# Changing the side chains of a minibinder against a hemerythrin-like protein

The target is a bacterial hemerythrin-like domain-containing protein.

Target sequence: MSDPSQGLKEFFTLEHRQCDGKWAEVESAVGAGAADAVATSWSAFQSDLQKHLRMEEEVLFPAFEQATGMTEGGPTFVMRSEHEQMRGLLEQMGAAADGGEHEELIDLGDTLLMLIQQHNQKEEHMLYPMAEQALAADWTKIRERLAEY

Starting binder, the first template: QDDDEDELLIELLEVLKKLPSMPPEKRRRLIKFLIMFLIMYRLFLSDAPPAAADDGDDDARRKRRRRRRFRRLQKKQLRVYRRALRDIARIIRR

Structure prediction before any mutation:
């Protein structure tokens, strides 16, 4: 549910927490030995994370780059690279999930979580506060676009 | 790798040497890029606490694989930081 008083930093930080929760559901399902729950929770996590990455790549990062002029050498260049590293891990994890290799899924997921945590720190401490400032006048319109995801 | 870190330091020093000779407006913009670059790089260098759950042979083997895999990703990302810094340096030439 959208909260009209919710700012850009809060919106995207909440997205991070929702993705964290979805991964915890995968971990719980694996720990319980519930094969059907693993498949369902993995699908939901993968979908949610990919949606979050697309929201940033298609909406947030271009708006930030346009507003600040920071394209080459800027923070969004680095963020996109880390997204591609995440996608590489997600592909391997998908193969593990499809093959019922739940120990490998968790092993790869531990690495993905380390990458996500470092990535999210940079966004939450630096990029999102800057974007919120730079995009304050445009936030209502940006939020409408993000609701379409 | 140490070579990638050494090259990044050299490239940073090259950019810093050019700051005093720049027009003030261009210098201010470059300093903004550099501050964000350095904050982001410092956060990149922060280690996750990878040793918090190292309790057994299987856990130890899994933890070693996780660390090795993560360090390989960090090595790739270090090259991305070098590219970002080279792009910042290119901006000052224009």
């Amino acid at each position: 549910m959208s909260d009209p008083s919710q700012g850009l930093k809060e919106f995207f930080t909440l997205e991070h927490r929702q993705c964290d929760g979805k991964w915890a559901e995968v971990e719980s399902a694996v720990g319980a030995g519930a094969a059907d729950a693993v498949a369902t929770s993995w699908s939901a996590f993968q979908s949610d994370l990919q949606k979050h990455l697309r929201m940033e790549e298609e909406v947030l990062f271009p708006a930030f780059e346009q507003a600040t002029g920071m394209t080459e050498g800027g923070p969004t260049f680095v963020m996109r690279s880390e997204h591609e590293q995440m996608r590489g891990l997600l592909e391997q994890m998908g193969a593990a999930a499809d093959g019922g290799e739940h120990e490998e899924l968790i092993d790869l997921g531990d690495t993905l979580l380390m990458l996500i945590q470092q990535h999210n720190q940079k966004e939450e401490h630096m990029l999102y506060p800057m974007a919120e400032q730079a995009l304050a006048a445009d936030w209502t319109k940006i939020r409408e676009r993000l609701a379409e995801y | 790798q140490d070579d990638d870190e050494d090259e990044l330091l050299i490239e940073l020093l090259e950019v810093l040497k050019k700051l005093p000779s720049m027009p003030p407006e261009k210098r201010r913009r470059l300093i903004k890029f550099l501050i964000m670059f350095l904050i982001m790089y410092r956060l990149f260098l922060s280690d996750a606490p990878p040793a918090a759950a190292d309790d057994g042979d299987d856990d130890a083997r899994r933890k070693r694989r996780r660390r090795r895999r993560f360090r390989r990703l960090q090595k790739k990302q270090l090259r991305v930081y070098r590219r970002a810094l080279r792009d910042i340096a290119r901006i000052i030439r224009r």

All structures and outcomes here are computed predictions, not measurements, and real binding may differ.

## Along binder helices 2 and 3

Mutant 1. Would I regret ordering p.Ala84Leu, as far as binding goes?

Result: No, predicted binding improves. In binder helix 3, Ala84 rests against the target's Gly73 and Phe77. Leucine keeps these contacts and also reaches target Gly74, which binder Phe33 lets go. Glycines leave the backbone exposed, so a larger aliphatic side chain plausibly covers this shallow surface better. Farther away, binder Leu43 gains a backbone hydrogen bond to target Gln118. This mutant becomes the template.

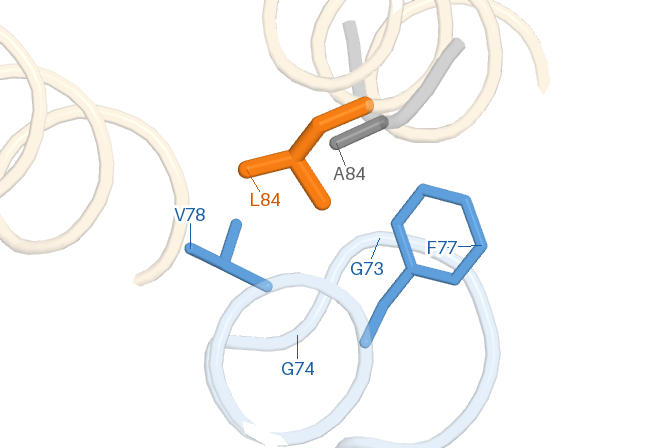
p.Ala84Leu beside target Gly73, Gly74, Phe77 and Val78, with the old side chain gray, the new one orange and target residues blue. The close-ups each come from a single predicted structure, whose polar contacts are dashed; a bond that most other predictions lack is treated as absent in the text.

Mutant 2. How does the combination of p.Met36Arg, p.Arg69Tyr, p.Gln74Arg and p.Ile91Ala stack up against the template?

Result: Far behind it in predicted binding. In the template, Met36 of helix 2 lies among the target's Met70, Pro75, Met126 and Met130. Binder Arg69 hydrogen-bonds to the backbone of target Asp107 and leans on Leu108 and Thr111, while binder Gln74 and Ile91 only graze the target. The mutant cannot be placed reliably, so its contacts are unknown. A charge in the methionine-rich patch is a reasonable suspect, but no change is tested alone. The template stays.

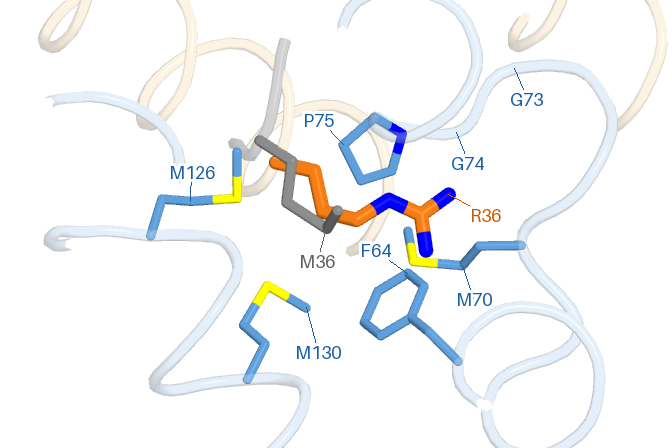
p.Met36Arg laid onto the template's pose, near target Met70, Pro75, Met126 and Met130.

Mutant 3. What happens to predicted affinity with p.Ser46Ala, p.Arg66Phe, p.Leu73Ala and p.Leu84Lys?

Result: Predicted affinity falls steeply, and no dependable arrangement of the complex emerges. The template's Ser46 makes a backbone hydrogen bond to target Gln118, its Arg66 touches target Asp110 and Met114, and its Leu73 meets target Gln85. Lysine at binder position 84 would put a charge where leucine covers a largely nonpolar surface, and alanine at 73 would offer less packing. Either could hurt, though the blame cannot be divided among the four changes. None is kept.

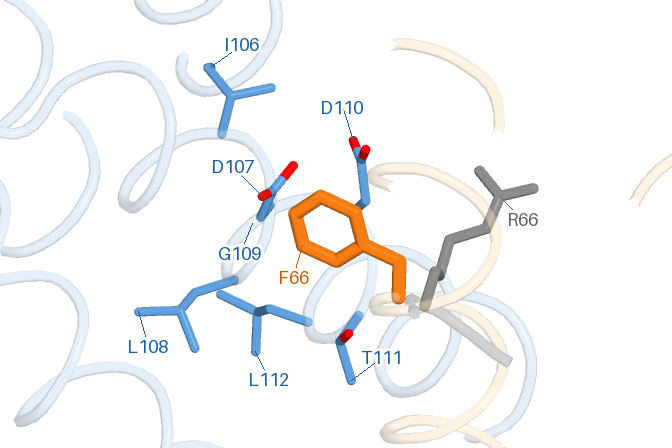
p.Arg66Phe superimposed on the template's pose, with the target stretch from Ile106 to Leu112.

Mutant 4. Is p.Phe70Met a gain-of-affinity substitution?

Result: No, modelled affinity is essentially unchanged. Phe70 in binder helix 3 sits against target Met114 and Leu115, whereas methionine touches Thr111 and Met114. Backbone hydrogen bonding to target Gln118 also shifts from binder Leu43, Phe44 and Ser46 to Asp47. This looks like an even trade between hydrophobic side chains, suggesting that the ring is dispensable. The template keeps Phe70.

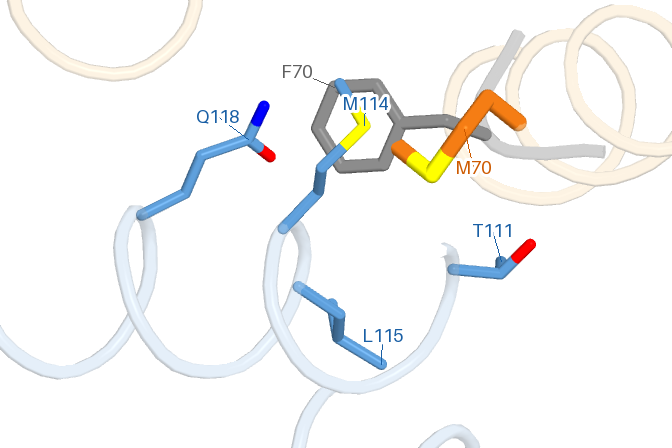
p.Phe70Met with target Thr111, Met114, Leu115 and Gln118.

## The rims and the polar middle

Mutant 5. Does p.Asp87Phe gain or lose affinity for the target?

Result: It loses predicted affinity and is set aside. Asp87, late in binder helix 3, touches target Glu72 despite their like charges, so replacing it might seem helpful. Phenylalanine keeps that contact and adds target Phe77. However, binder Arg90 loses its salt bridge to Glu72, and binder Leu43 and Phe70 lose their links to target Gln118 and Leu115, respectively. These losses may outweigh the added packing.

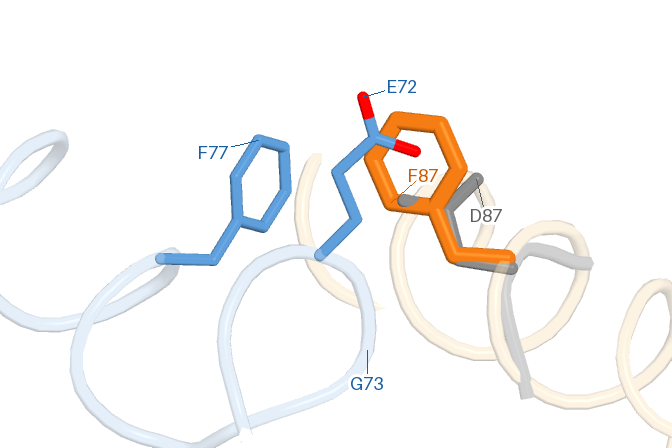
p.Asp87Phe with target Glu72, Gly73 and Phe77.

Mutant 6. What is the likely effect of p.Arg29Lys, p.Leu43Phe, p.Ile88Val and p.Arg90Phe together?

Result: A loss in binding is expected. In binder helix 2, Leu43 rests on target Lys122, and phenylalanine spreads farther, to Gln121 and His125. The other changed positions give ground: Lys29 drops a faint contact with target Gly69, Val88 only brushes target Gly73, and Phe90 cannot form the salt bridge to target Glu72. Binder Phe33 also leaves target Met70. A looser hold on this target loop is a plausible cause, though the changes are not separated. The template stands.

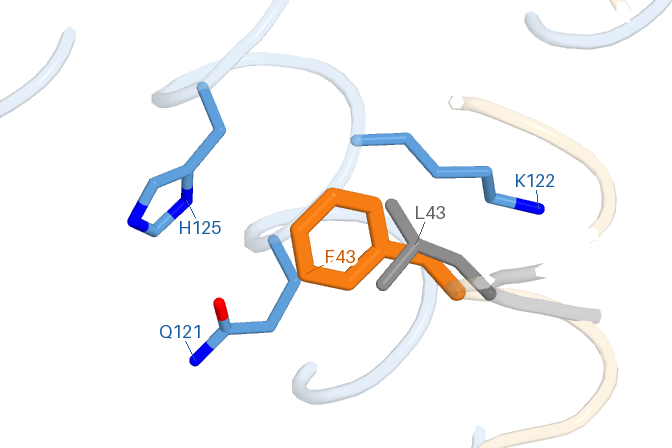
p.Leu43Phe with target Gln121, Lys122 and His125.

Mutant 7. Would I regret ordering p.Arg65Ile with p.Gln77Thr?

Result: Probably, since predicted binding gets much worse. Both positions are in binder helix 3, where Arg65 forms a salt bridge with target Asp107 and Gln77 hydrogen-bonds to target Ser81, Glu82 and Gln85. Isoleucine has no charge, and threonine may be too short to reach the same partners. The mutant has no trustworthy placement, and either change or both could be responsible. Neither is retained.

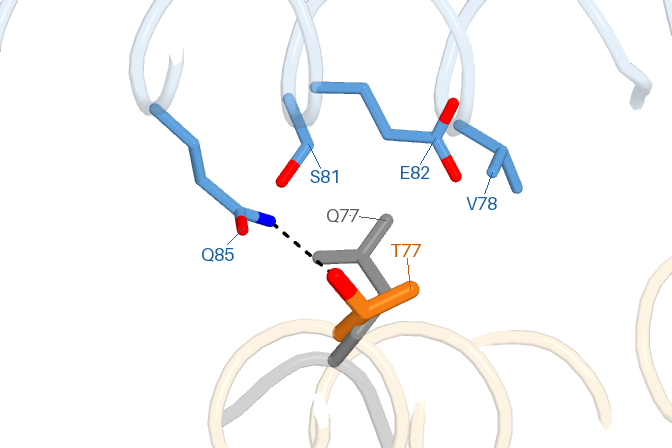
p.Gln77Thr with target Val78, Ser81, Glu82 and Gln85.

## Around target Met114 and Phe77

Mutant 8. How does p.Arg67Lys compare with the template on binding?

Result: The prediction puts them roughly level. Neither arginine nor lysine holds a lasting target contact from this helix 3 position, and the charge is conserved, which probably explains the tolerance. Elsewhere, binder Gln74 gains a hydrogen bond to target Gln118 while binder Arg66 slips off target Met114. The template is unchanged.

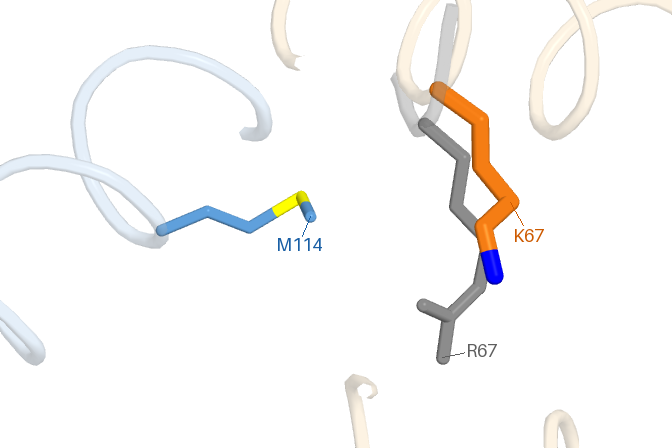
p.Arg67Lys with target Met114.

Mutant 9. How does predicted affinity respond to p.Arg67Gln?

Result: Predicted affinity holds steady. Glutamine just grazes target Met114, and binder Leu43 loses its backbone hydrogen bond to target Gln118. Since arginine, lysine and neutral glutamine fare alike, the charge at binder position 67 seems to matter little. Arg67 stays.

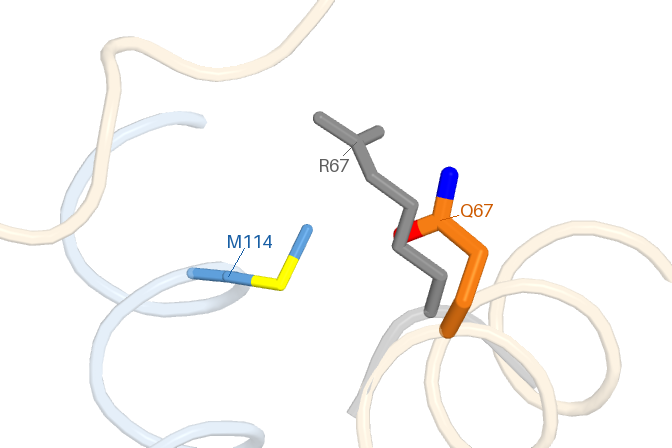
p.Arg67Gln with target Met114.

Mutant 10. Do p.Asp54Lys and p.Arg66Thr make a gain-of-affinity pair?

Result: Yes, computed affinity improves. In binder helix 3, Arg66 touches target Asp110 and Met114, while the compact threonine settles against Asp110 and Thr111. Position 54, in a binder loop, makes no persistent contact before or after. Threonine may fit this spot better, or lysine may favor the acidic target surface from a distance, but the contacts do not settle which. Both changes enter the template.

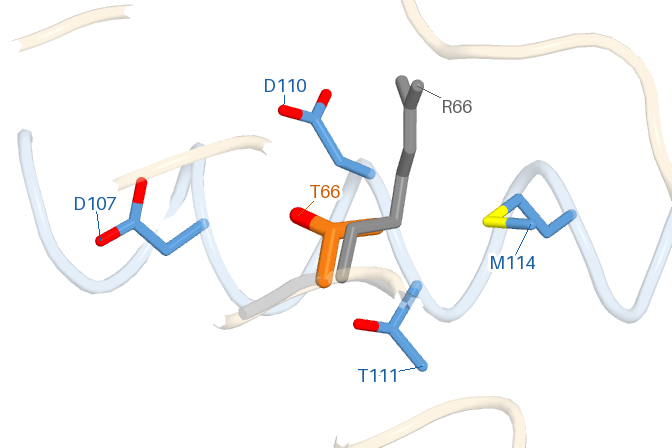
p.Arg66Thr with target Asp107, Asp110, Thr111 and Met114.

Mutant 11. Is affinity gained or lost with p.Gln74Tyr, p.Val80Tyr, p.Arg90Tyr and p.Arg94Ile?

Result: A great deal of predicted affinity is lost, and the binder's position becomes uncertain. The template's Val80, in helix 3, nestles against target Phe77, Val78 and Ser81, where tyrosine may be too bulky. Binder Arg90 and Arg94 form salt bridges with target Glu72 that their replacements cannot make, whereas binder Gln74 only skims target Gln118. Crowding and lost charge pairing are both possible causes. All four changes are dropped.

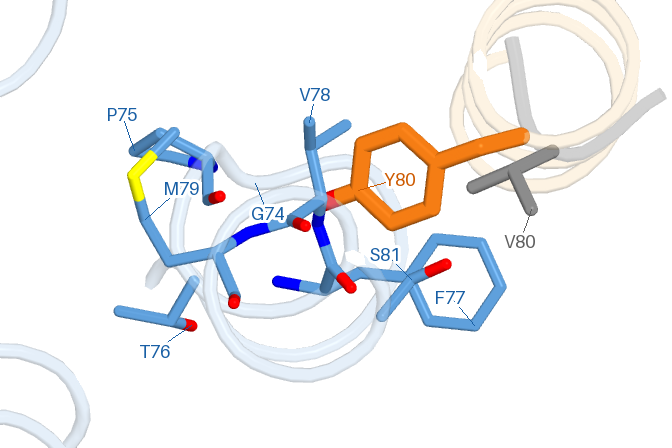
p.Val80Tyr laid onto the template's pose, among target residues including Phe77, Val78 and Ser81.

Mutant 12. What is p.Ala51Ile likely to do?

Result: Likely nothing appreciable to predicted binding. Ala51, in a binder loop, has no regular target partner, while isoleucine reaches target Met114. Binder Lys32 also gains contact with target Met70, and binder Tyr81 a hydrogen bond to target Lys122. The contacts do not explain why these additions bring no benefit. The template keeps alanine.

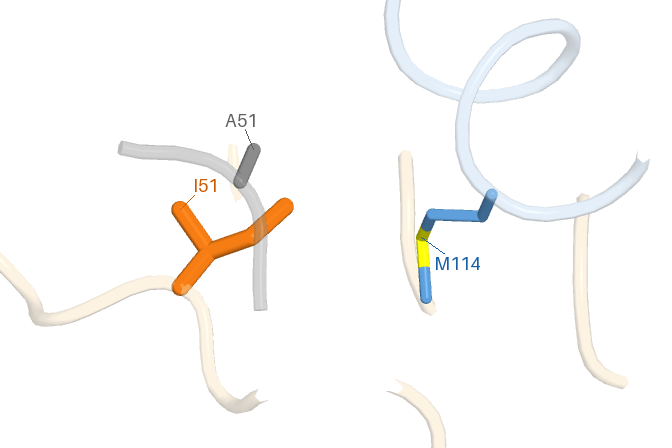
p.Ala51Ile near target Met114, with the old binder laid onto the new pose.

## The nonpolar surfaces and the target's glycine loop

Mutant 13. Would I regret ordering p.Phe44Met, p.Arg69Phe, p.Phe70Tyr and p.Leu84Phe in one binder?

Result: Probably, as modelled binding is far worse, with no credible docking to inspect. The template's Phe44 bonds to target Gln118 through the backbone, and its Arg69 lies on target Leu108 and Thr111. Tyrosine at binder position 70 would bring a hydroxyl toward the nonpolar target Met114 and Leu115. Phenylalanine at 84 may overfill the space that leucine occupies by target Gly73, Gly74 and Phe77. These remain guesses, since the changes come together. The template stays.

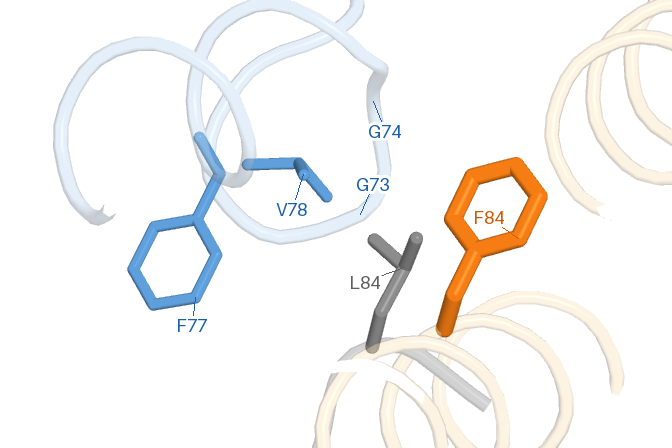
p.Leu84Phe with target Gly73, Gly74, Phe77 and Val78.

Mutant 14. Where does p.Met36Val with p.Val80Thr stand against the template?

Result: About level in predicted binding. Binder Val36 still meets target Met70, Pro75, Met126 and Met130. Binder Thr80, close to valine in shape, stays against target Phe77 and Val78 and hydrogen-bonds to Ser81, while binder Gln77 loses its own bond to that serine. Preserved packing and an exchanged hydrogen bond would fit the neutral outcome. Neither change is adopted.

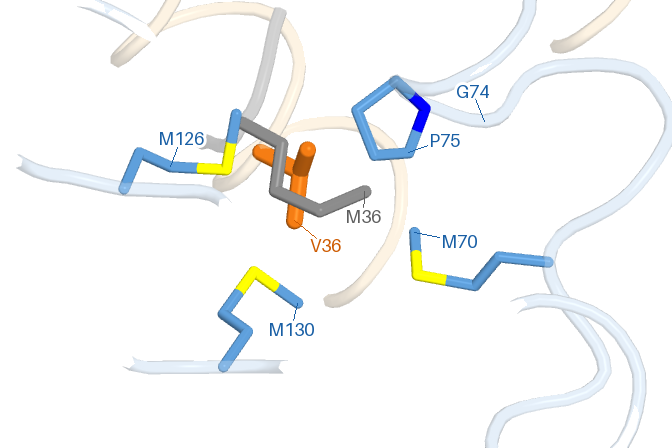
p.Met36Val with target Met70, Gly74, Pro75, Met126 and Met130.

Mutant 15. What change in predicted affinity follows p.Ile39Thr, p.Met40Leu, p.Ser46Ala and p.Phe70Met?

Result: Predicted affinity rises. In binder helix 2, Thr39 keeps the contact with target Met126, and Leu40 keeps those with target Pro75, Val78, Lys122 and Met126. Position 46 has no stable partner in either design. In helix 3, binder Met70 retains target Met114 and Leu115 and adds Thr111. Nearby, binder Arg65 gains packing against target Asp107 and binder Arg69 a salt bridge to it, although some other contacts lapse, including the hydrogen bond from binder Gln77 to target Ser81.

Leucine may fill the same space as methionine with less flexibility to lose, and closer pairing with target Asp107 may help. No single change earns the credit, and p.Phe70Met alone is neutral on an earlier template. All four are carried forward.

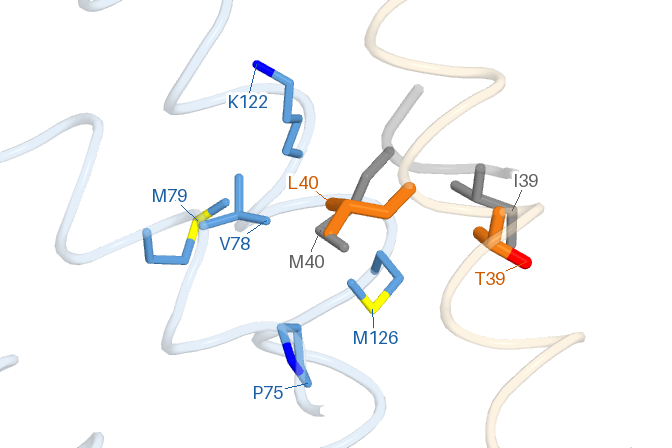
p.Met40Leu and p.Ile39Thr with target Pro75, Val78, Met79, Lys122 and Met126.

Mutant 16. Is p.Met36Val, by itself, a gain-of-affinity substitution?

Result: No, expected affinity stays about the same. Valine gives up target Gly74 but still touches Met70, Pro75, Met126 and Met130. Together with mutant 14, this suggests that the patch accepts either a long or a short branched hydrophobic side chain. The template retains Met36.

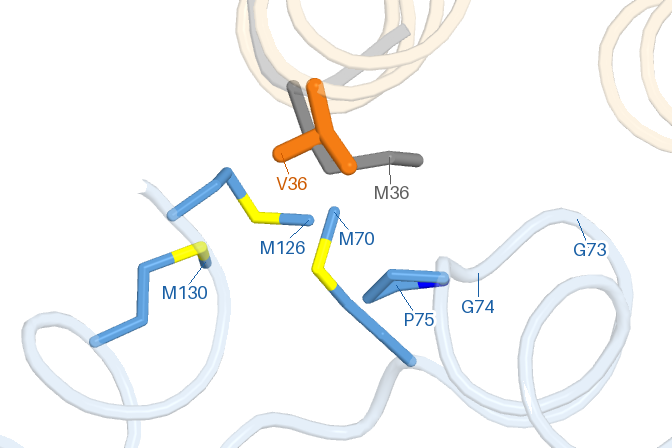
p.Met36Val with target Met70, Gly73, Gly74, Pro75, Met126 and Met130.

Mutant 17. Does the binder gain or lose affinity with p.Ile88His?

Result: It is predicted to lose affinity. Ile88 in binder helix 3 covers target Gly73, whereas histidine finds no lasting contact. Binder Phe33 also parts from target Met70 and Gly73, and binder Met36 from target Met70. Isoleucine may help seat both helices against this loop in a way that a polar ring cannot, consistent with the fainter contact of valine in mutant 6. Ile88 stays.

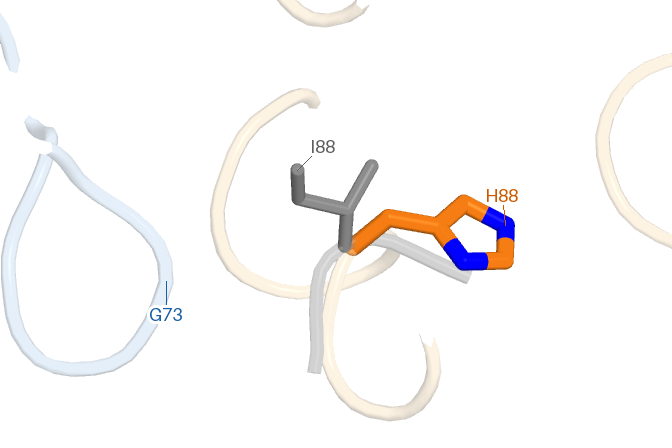
p.Ile88His with target Gly73.

## The whole interface

The best design is mutant 15, predicted to bind far better than the starting binder. It carries p.Ile39Thr, p.Met40Leu, p.Ser46Ala, p.Asp54Lys, p.Arg66Thr, p.Phe70Met and p.Ala84Leu.

Final sequence: QDDDEDELLIELLEVLKKLPSMPPEKRRRLIKFLIMFLTLYRLFLADAPPAAAKDGDDDARRKRRTRRRMRRLQKKQLRVYRRLLRDIARIIRR

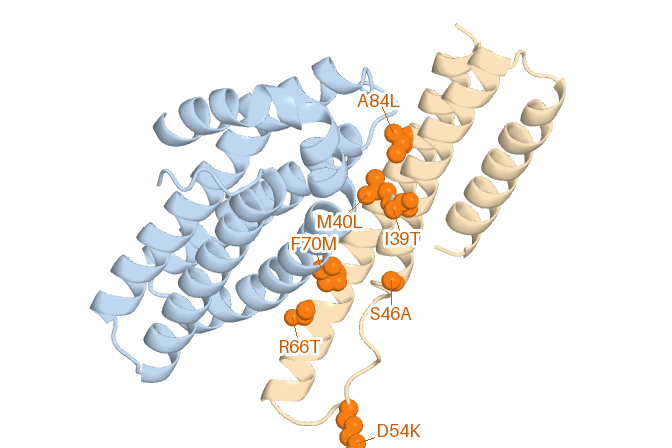
The final complex, with the target pale blue, the binder pale orange and side chains that differ from the start as orange spheres.

The predictions favor moderately sized, mostly aliphatic side chains over the target's nonpolar surfaces. Leucine at binder position 84, against target Gly73, Gly74 and Phe77, is the only change shown to help alone, and isoleucine suits nearby position 88. Methionine or valine at binder position 36 and leucine at 40 cover the patch around target Pro75 and Met126. Binder position 70 accepts methionine or phenylalanine, and position 80 appears to suit valine or threonine.

The favored designs also keep long polar side chains where the target offers partners: binder Arg62, Arg65 and Arg69 at target Asp107 and Asp110, binder Gln77 at target Glu82 and Gln85, and binder Arg90 and Arg94 at target Glu72. Binder Thr66 and Lys54 are favored as a pair, while the changes tried at 51 and 67 make little difference.

The predictions argue against histidine at binder position 88 and phenylalanine at 87. With less certainty, because the evidence comes from combined changes, they also discourage charges at 36 and 84, aromatic rings at 80 and 84, shortening Gln77, and removing the arginines that form salt bridges with target Asp107 and Glu72.